Designing a nanobody against the E. coli DNA base-flipping protein

The target is the DNA base-flipping protein of Escherichia coli. The site in question centres on a helix near its C-terminus, together with the neighbouring loops. Nothing here is measured in a lab: the structures and the effect of every edit come from computational prediction.

Target sequence: MLVSCAMRLHSGVFPDYAEKLPQEEKMEKEDSFPQRVWQIVAAIPEGYVTTYGDVAKLAGSPRAARQVGGVLKRLPEGSTLPWHRVVNRHGTISLTGPDLQRQRQALLAEGVMVSGSGQIDLQRYRWNY

Starting nanobody: EVQLVESGGGLVQPGGSLRLSCAASGFTFDDYTRIGWVRRAPGKGEELVARLALYNGATYYADSVKGRFTISADISKNTAYLQMNSLRVEDTAVYYCARIERSRSGIPYFDIWGQGTLVTVSS

Here is the predicted structure of the unmutated complex.
């Protein structure tokens, strides 16, 4: 009967009690790694960025930065997730060509200063979650 | 042909003022129109300086220009403006007017850019 207090609100709050049932059947379903990535990226505010490594750490798998990239690359068409707010550890957009320009324009339109090569001043624009 | 044409740039001393104009042709400003001013200084990245949403008059200003710059539009003249007061040397840049759109996914982009007008702030 522990109230699992997801003190942070990734969760909407919530309710519980413990009995002799198998733990999985009594608990709220745990989010998968992709779902945790989606939740974290959705929370990045306009005008800020974070890194693939930060997302991986917040998702509970601090060494999974490349896997965060894979999750974001596989977003379904029509997704409203602000994947454009995620950059590499150097503050640089990892994409090239038209994709670099698309991400640059999105960030620029949100008030993030971006160089022609896709460089962002992380000291200024990094999300302080 | 859809165009945005900037004018009003020039040389001005620190502390001075300029007003930039952005005249649209080939489309008419309406409630769905969003216009922004982007500047590019030599050796620096691009910066969205100001944005105006005509629907509700909502504005955005970069921290670097808040309190000094004002974006506005005159729908009857199909023109947006950037009033720049208390100009500083670091405001020296080419200033571009651009229309801001959103993809189906809600991700913003600029679909029409002007040619740019140079503002030089120098004593």
């Amino acid at each position: 009967m522990l109230v699992s207090c997801a003190m942070r609100l990734h969760s909407g709050v919530f309710p519980d009690y413990a009995e002799k049932l198998p733990q999985e059947e009594k608990m709220e379903k745990e989010d998968s790694f992709p779902q945790r990535v989606w939740q974290i990226v959705a929370a990045i505010p306009e005008g800020y960025v974070t890194t693939y490594g930060d997302v991986a750490k917040l998702a509970g798998s601090p060494r999974a930065a490349r896997q965060v990239g894979g999750v974001l690359k596989r977003l379904p068409e029509g997704s409203t997730l602000p994947w454009h707010r995620v950059v590499n550890r150097h503050g640089t957009i990892s994409l090239t060509g038209p994709d670099l320009q698309r991400q640059r324009q999105a960030l620029l339109a949100e008030g993030v200063m971006v160089s022609g090569s896709g460089q962002i001043d992380l000291q200024r624009y990094r999300w302080n979650y | 042909e859809v165009q945005l044409v900037e004018s009003g740039g020039g040389l001005v001393q620190p502390g001075g003022s300029l007003r930039l104009s952005c005249a649209a042709s080939g489309f008419t400003f309406d409630d769905y129109t969003r216009i922004g001013w982007v500047r590019r200084a030599p050796g620096k990245g691009e910066e969205l300086v100001a944005r105006l949403a005509l629907y509700n008059g909502a504005t955005y200003y970069a921290d670097s220009v808040k309190g000094r710059f004002t974006i506005s539009a005159d729908i009857s003249k199909n023109t947006a403006y950037l009033q720049m007061n208390s100009l500083r040397v670091e405001d020296t840049a080419v200033y571009y007017c651009a229309r801001i759109e959103r993809s189906r996914s809600g991700i913003p982009y600029f679909d029409i850019w002007g040619q740019g007008t140079l503002v030089t702030v120098s004593s």

Numbering is sequential along each chain and follows no antibody scheme. Target residues are always labelled as such, and all others belong to the binder.

In the starting model, framework Glu46 forms a salt bridge with target Arg104 and a backbone hydrogen bond with target Val114. Val38 and Leu48 lie against target Leu108, and Glu47 against target Met113. In CDR2, Arg51 pairs with target Glu46 and hydrogen-bonds to the backbone of target Ala109, while Tyr60 rests on target Gly111. CDR3 runs from the loop around target Ser79 and His84 onto the helix.

1. E101A/S103D/S105G/P108G scores above the start and becomes the incumbent, the design on which further edits are made. Ser103 has no stable partner, whereas Asp103 forms a salt bridge with target Arg102. Gly108 gives up proline's packing on target Ala106, Ala109 and Glu110, but its backbone hydrogen-bonds to that same arginine. Gly105 loses serine's hydrogen bond to the backbone of target Ser79 and only grazes that loop. Position 101 makes no lasting contact in either form. Engaging the arginine is a plausible source of the gain, though no edit is isolated.

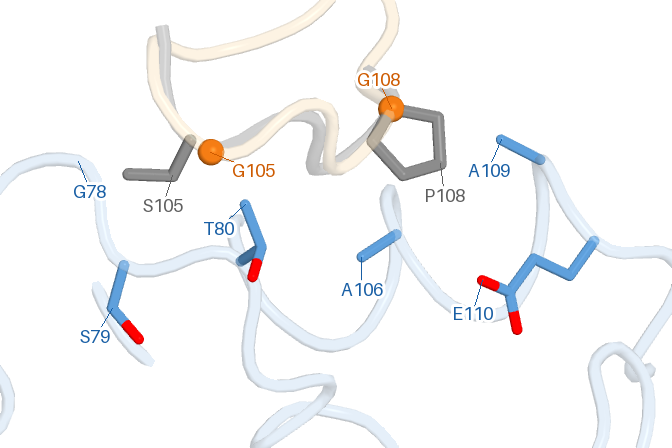
P108G and S105G beside target Gly78 to Thr80, Ala106, Ala109 and Glu110, with old side chains gray, new ones orange and target residues blue. Throughout, dashed lines are the polar contacts of just the one model drawn; only those that persist from model to model count as bonds in the text.

2. G105Y/I107Q/G108K/F110Q scores far below the incumbent and is dropped. In the incumbent, Ile107 packs against target Trp83, His84 and Ala106, and Phe110 against target Leu108 and Ala109. The variant cannot be placed reliably, so its contacts tell us nothing. Making both hydrophobic side chains polar may be the problem, as may adding bulk at both glycines.

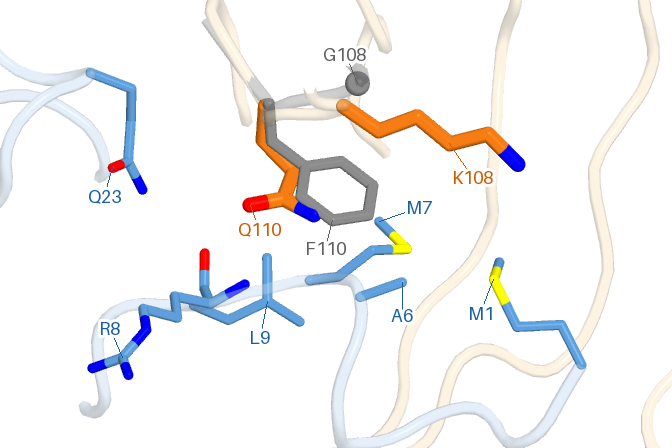
F110Q and G108K near target Met1, Ala6 to Leu9 and Gln23, with the incumbent overlaid on the variant.

3. With G105D/I107E/G108A/F110M, computed binding goes down sharply. No dependable pose emerges here either. Glu107 would bring a carboxylate to where isoleucine lies against the rings of target Trp83 and His84. Stripping water from a charge is costly, which makes this edit a suspect, but the other three could contribute.

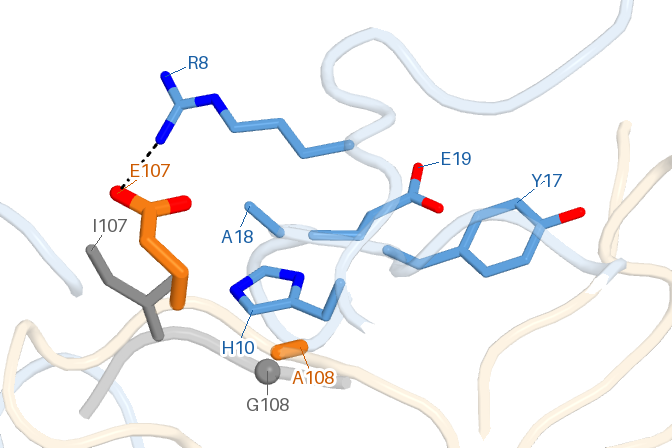
I107E and G108A near target Arg8, His10 and Tyr17 to Glu19, with the incumbent overlaid.

4. R51Y/R104Y/I107V/Y109H is predicted to be strongly deleterious. Tyrosine cannot reproduce the salt bridge from Arg51 to target Glu46. The edits also shorten Ile107 and replace Tyr109, which leans on target Arg102, while the binder's Arg104 has only a glancing contact with target Gly78 to lose. Because the new placement is uncertain, these possible costs cannot be ranked.

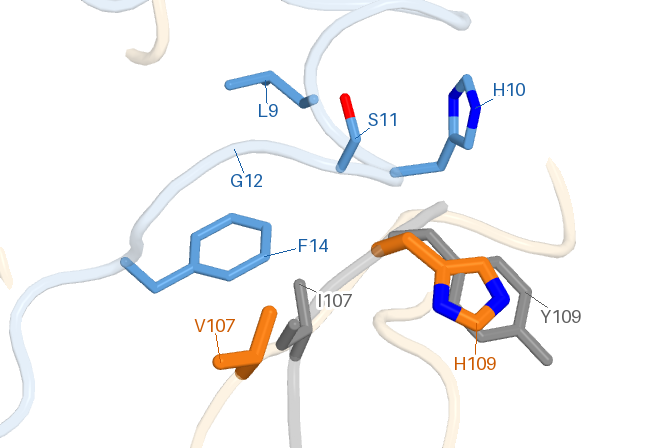
I107V and Y109H near target Leu9 to Gly12 and Phe14, with the two binders superimposed.

5. I107Q alone makes the modelled interaction weaker. Glutamine still lies against target Trp83 and His84 and keeps the backbone hydrogen bond to target Arg102, but the packing on target Ala106 goes. Val38 and Leu48 also come away from target Leu108. A new hydrogen bond from Tyr60 to the backbone of target Gly111 and closer contact between Arg104 and target Gly78 do not compensate. A branched hydrocarbon seems to seat this loop better than an amide does.

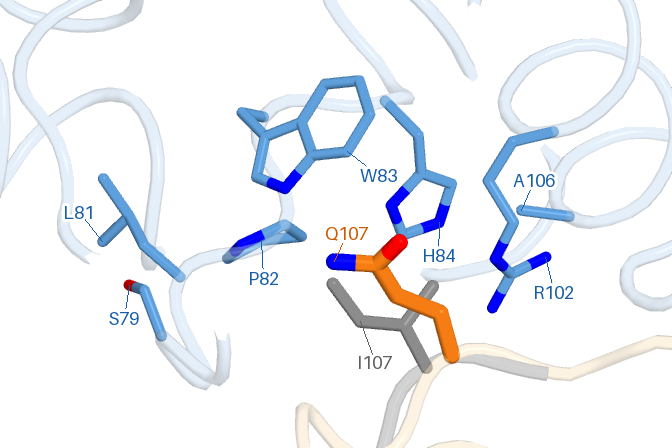
I107Q among target Ser79, Leu81 to His84, Arg102 and Ala106.

6. D103W/R104M/I107Y/F110Y is predicted to be severely damaging. It removes the charge that pairs Asp103 with target Arg102 and enlarges the packing residues at 107 and 110. The model finds no convincing arrangement, so crowding is only a guess, but extra aromatic surface evidently does not guarantee a better fit.

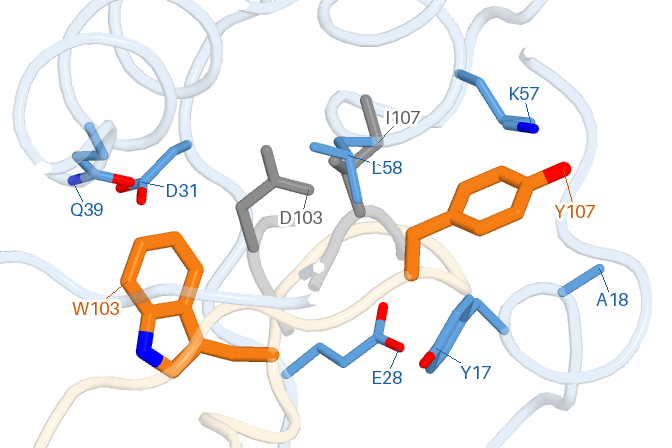
I107Y and D103W near target Tyr17, Ala18, Glu28, Asp31, Gln39, Lys57 and Leu58, with the incumbent overlaid.

7. G105Y by itself sends computed binding far down. Glycine just skims target Gly78, Ser79 and Thr80. Tyrosine does pack against target Gly78, and Tyr60 gains its hydrogen bond to target Gly111, but Ile107 loses target Trp83 and Leu48 loses target Leu108. The ring may act as a wedge, making a local contact while lifting other parts of the binder.

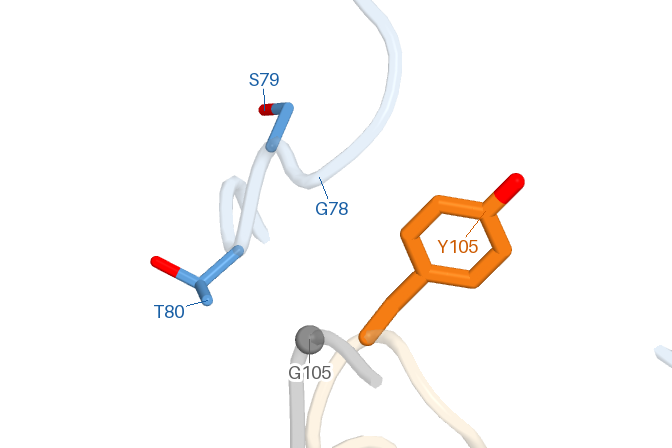
G105Y beside target Gly78, Ser79 and Thr80.

8. For R51M/D103Y/R104L/I107L, the modelled interaction gets much weaker. Neutral side chains at 51 and 103 cannot form the incumbent's salt bridges with target Glu46 and Arg102. That is a reasonable explanation, although there is no trustworthy pose to confirm it, and the result says little about leucine at 107 on its own.

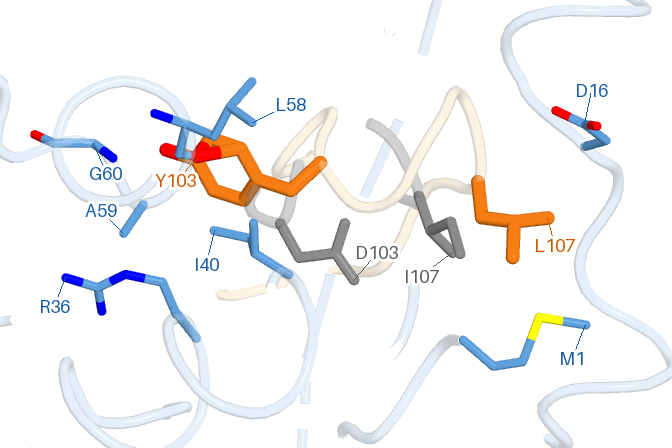
I107L and D103Y near target Met1, Asp16, Arg36, Ile40 and Leu58 to Gly60, with the binders superimposed.

9. R104Y/G105S/I107S/F110Y scores far below the incumbent. Serine at 107 offers little of the nonpolar surface that isoleucine presents to target Trp83 and His84, and Tyr110 adds a hydroxyl to a ring that sits on target Leu108 and Ala109. Either might unsettle the complex, whose geometry is too uncertain to interpret.

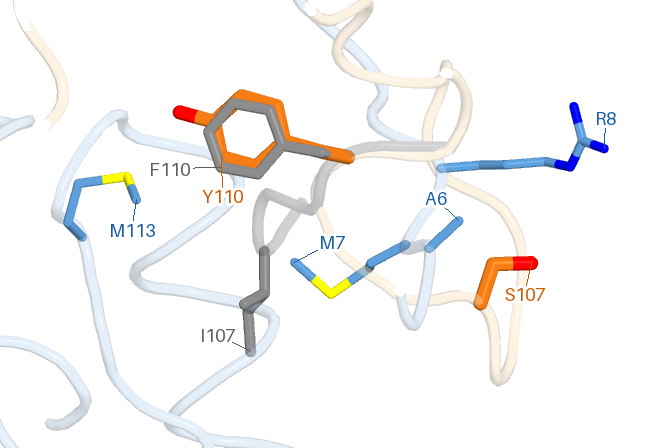
I107S and F110Y near target Ala6 to Arg8 and Met113, with the incumbent overlaid.

10. G105S, a return to the starting residue, is predicted to be deleterious. Serine recovers its hydrogen bond to the backbone of target Ser79, and Arg104 gains a salt bridge with target Glu77, so the contacts do not explain the loss. Since tyrosine here costs even more, the loop may need glycine's small size or its backbone freedom.

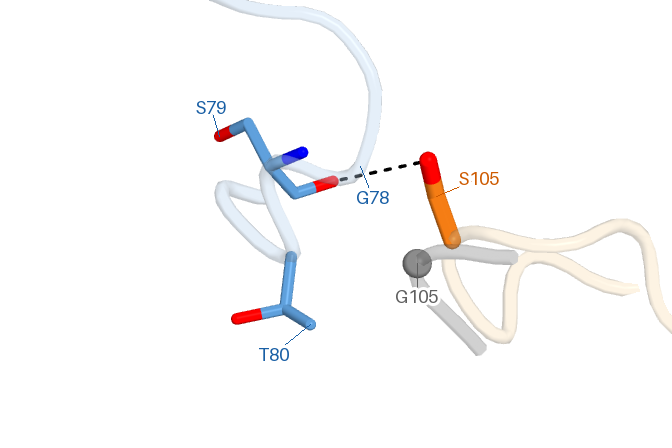
G105S next to target Gly78, Ser79 and Thr80.

11. Under R51F/D103W/Y109Q/F110R, computed binding goes down steeply. The partners of target Glu46 and Arg102 are again removed, and a charged arginine replaces the phenylalanine on nonpolar target Leu108 and Ala109. All of these look unfavorable chemically, but the prediction settles on no clear binding mode that could tell them apart.

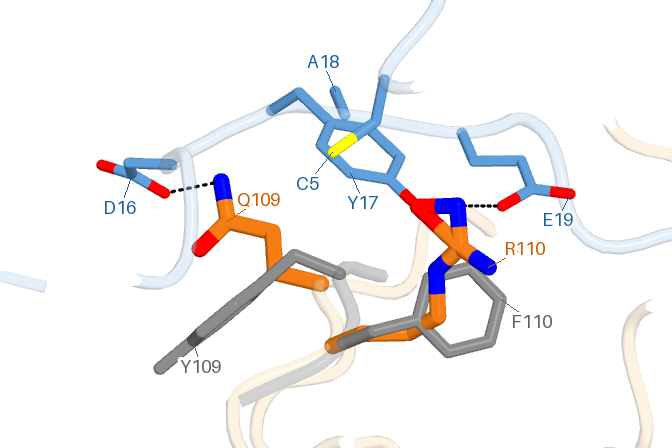
F110R and Y109Q near target Cys5 and Asp16 to Glu19, with the binders superimposed.

12. G108Q is predicted to be neutral, and the incumbent keeps its glycine. The backbone hydrogen bond to target Arg102 gives way to packing against target Ala109, apparently an even trade. Position 108 therefore has room for at least this side chain, so two glycines in one loop need not be equally sensitive.

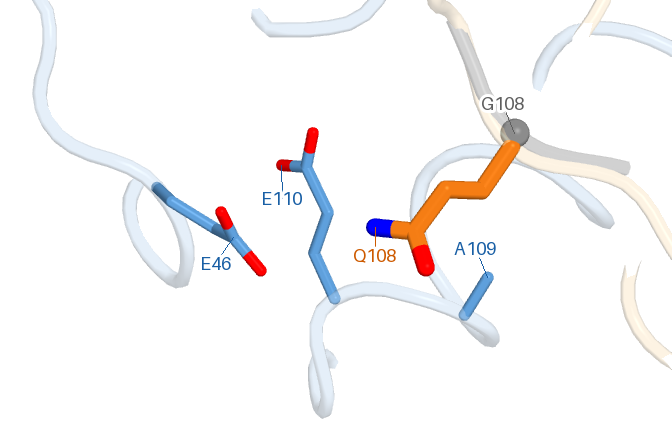
G108Q with target Glu46, Ala109 and Glu110.

13. F29I/N56D/R104G/F110I is predicted to be beneficial, and all four edits carry forward. Positions 29 and 56 have no persistent target contact before or after, and 104 still only brushes target Gly78. Ile110 packs on target Gln105 and Leu108 and makes a backbone-to-backbone hydrogen bond with that glutamine. It leaves target Ala109, which Ile100 now covers, while Tyr109 settles onto target Gln105 and Ala106. In exchange, Val38 and Leu48 lose target Leu108, and Ile107 loses target Trp83. The smaller residue at 110 may let CDR3 fit closer along the helix, but the credit belongs to the set.

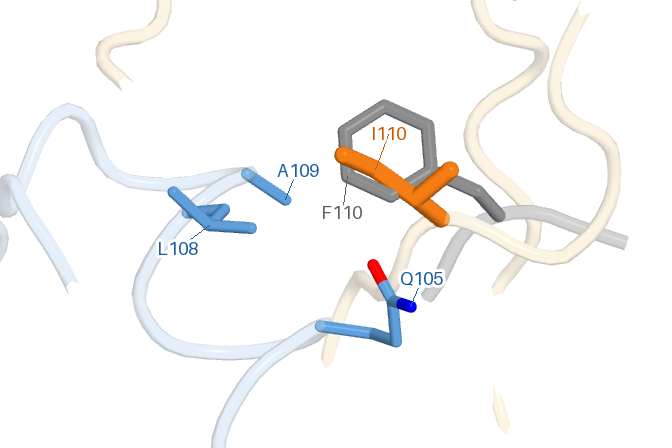
F110I against target Gln105, Leu108 and Ala109.

14. D103S/G104P/G108P/I110F scores below the new incumbent. Pro108 regains the starting contacts with target Ala106, Ala109 and Glu110, and Phe110 reaches target Ala109 again, while Ile100 loses it. Neither Ser103 nor Pro104 holds on to the target, so the salt bridge with target Arg102 is gone. So are the backbone bond from Glu46 to target Val114 and a salt bridge that the incumbent's Glu47 makes with target Arg124. The recovered packing appears to be worth less than these polar links.

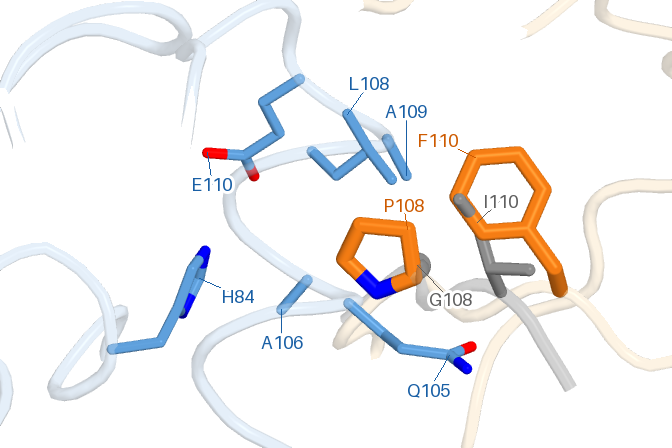
I110F and G108P with target His84, Gln105, Ala106 and Leu108 to Glu110.

15. I107D alone is predicted to be highly damaging. By now Ile107 packs only against target His84, yet substituting aspartate leaves the binder without a credible pose. Taken with the milder loss for glutamine, this suggests that the position prefers a nonpolar side chain and copes especially badly with a short, charged one.

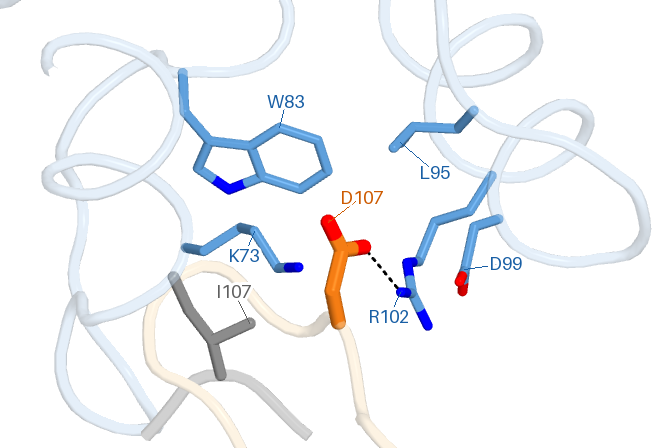
I107D near target Lys73, Trp83, Leu95, Asp99 and Arg102, with the incumbent overlaid.

16. With Y55R, computed binding goes up, and this variant takes over as the incumbent. Neither tyrosine nor arginine at this CDR2 position touches the target consistently, so the contacts offer no explanation. An effect on loop shape or longer-range electrostatics is possible, but that is speculation.

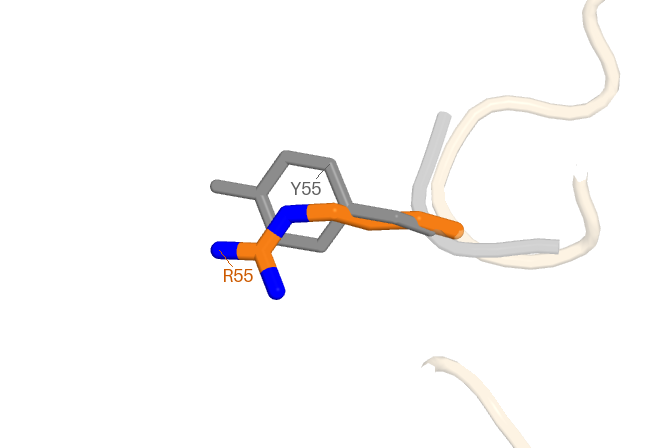
Y55R on the binder, with no target residue close enough to draw.

17. G104Y/G105S/G108P/I110Y makes the modelled interaction far weaker. Locally, every new residue finds a partner. Tyr104 hydrogen-bonds to target Glu77, Ser105 bonds to the backbone of target Ser79, and Pro108 lies on the helix. Tyr110 hydrogen-bonds to the backbone of target Leu108 and Ala109. However, the backbone pairing of residue 110 with target Gln105 disappears, as does that of Glu46 with target Val114. Ile100 also leaves target Ala109, and Tyr109 leaves target Arg102. The new contacts probably come at the price of the binder's overall seating.

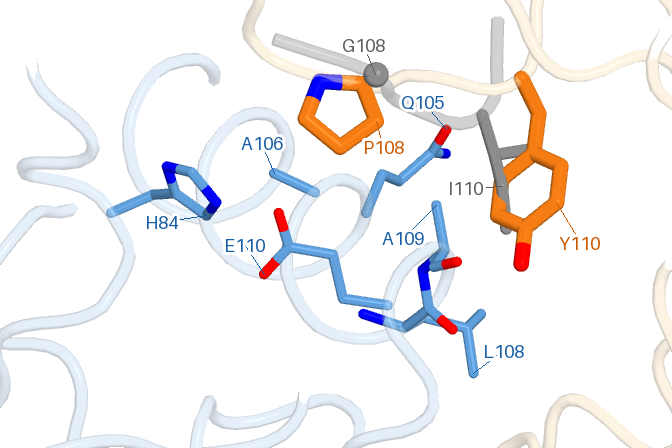
I110Y and G108P beside target His84, Gln105, Ala106 and Leu108 to Glu110.

18. I110Y on its own scores far below the incumbent. Isoleucine fits against target Gln105 and Leu108, whereas the tyrosine variant has no well-defined placement. Phenylalanine is accommodated here in earlier designs, so the ring alone is an incomplete explanation. The added length and polarity of the hydroxyl may be what this spot rejects.

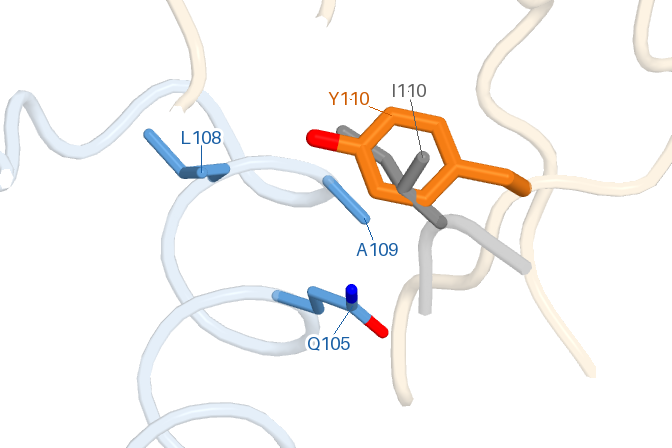
I110Y with target Gln105, Leu108 and Ala109.

19. D56N/G105Y/G108P/I110Y is predicted to be strongly deleterious, and the incumbent stands. No reliable contacts can be read from it. The tyrosines at 105 and 110 each cause a large loss when tried alone, so they are the likely cause, and restoring the starting residues at 56 and 108 does not rescue them.

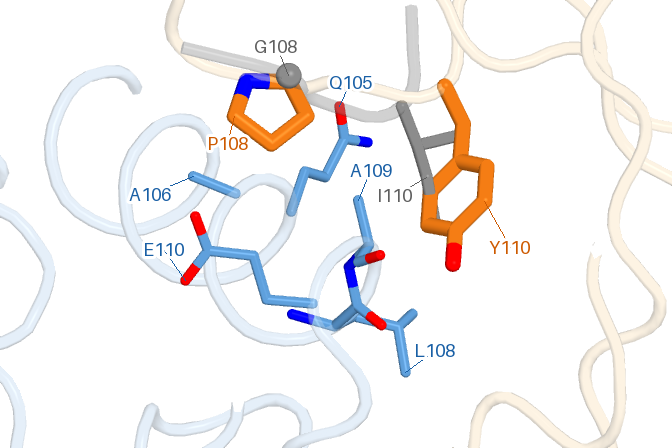
I110Y and G108P near target Gln105, Ala106 and Leu108 to Glu110.

The best design overall is variant 16, which carries F29I/Y55R/N56D/E101A/S103D/R104G/S105G/P108G/F110I. It scores far above the start, and its interface is predicted with confidence.

Final sequence: EVQLVESGGGLVQPGGSLRLSCAASGFTIDDYTRIGWVRRAPGKGEELVARLALRDGATYYADSVKGRFTISADISKNTAYLQMNSLRVEDTAVYYCARIARDGGGIGYIDIWGQGTLVTVSS

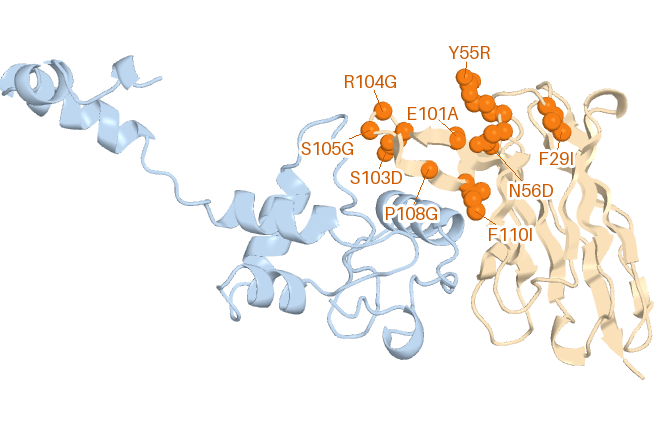
The whole final complex, with the target pale blue, the binder pale orange and side chains that differ from the start as orange spheres.

For this target, the predictions favor close packing along the helix, flanked by complementary charges. Ile110 covers target Gln105 and Leu108, Ile100 and Leu48 meet target Ala109, and framework Trp113 rests on target Leu108. Tyr109 lies across target Arg102, Gln105 and Ala106. Around them, the binder's acidic Asp103, Glu46 and Glu47 pair with target Arg102, Arg104 and Arg124 respectively, and its Arg51 pairs with target Glu46. These pairs look worth keeping, though none is tested by a single edit.

The clearest preferences are for glycine at 105, a hydrophobic residue such as isoleucine at 107, and isoleucine over tyrosine at 110. Arginine is favored over tyrosine at 55 for no visible reason, and 108 accepts glycine or glutamine. The predictions argue against polar or acidic residues at 107, bulk at 105, and extra local contacts gained at the expense of the backbone hydrogen bonds to target Gln105 and Val114.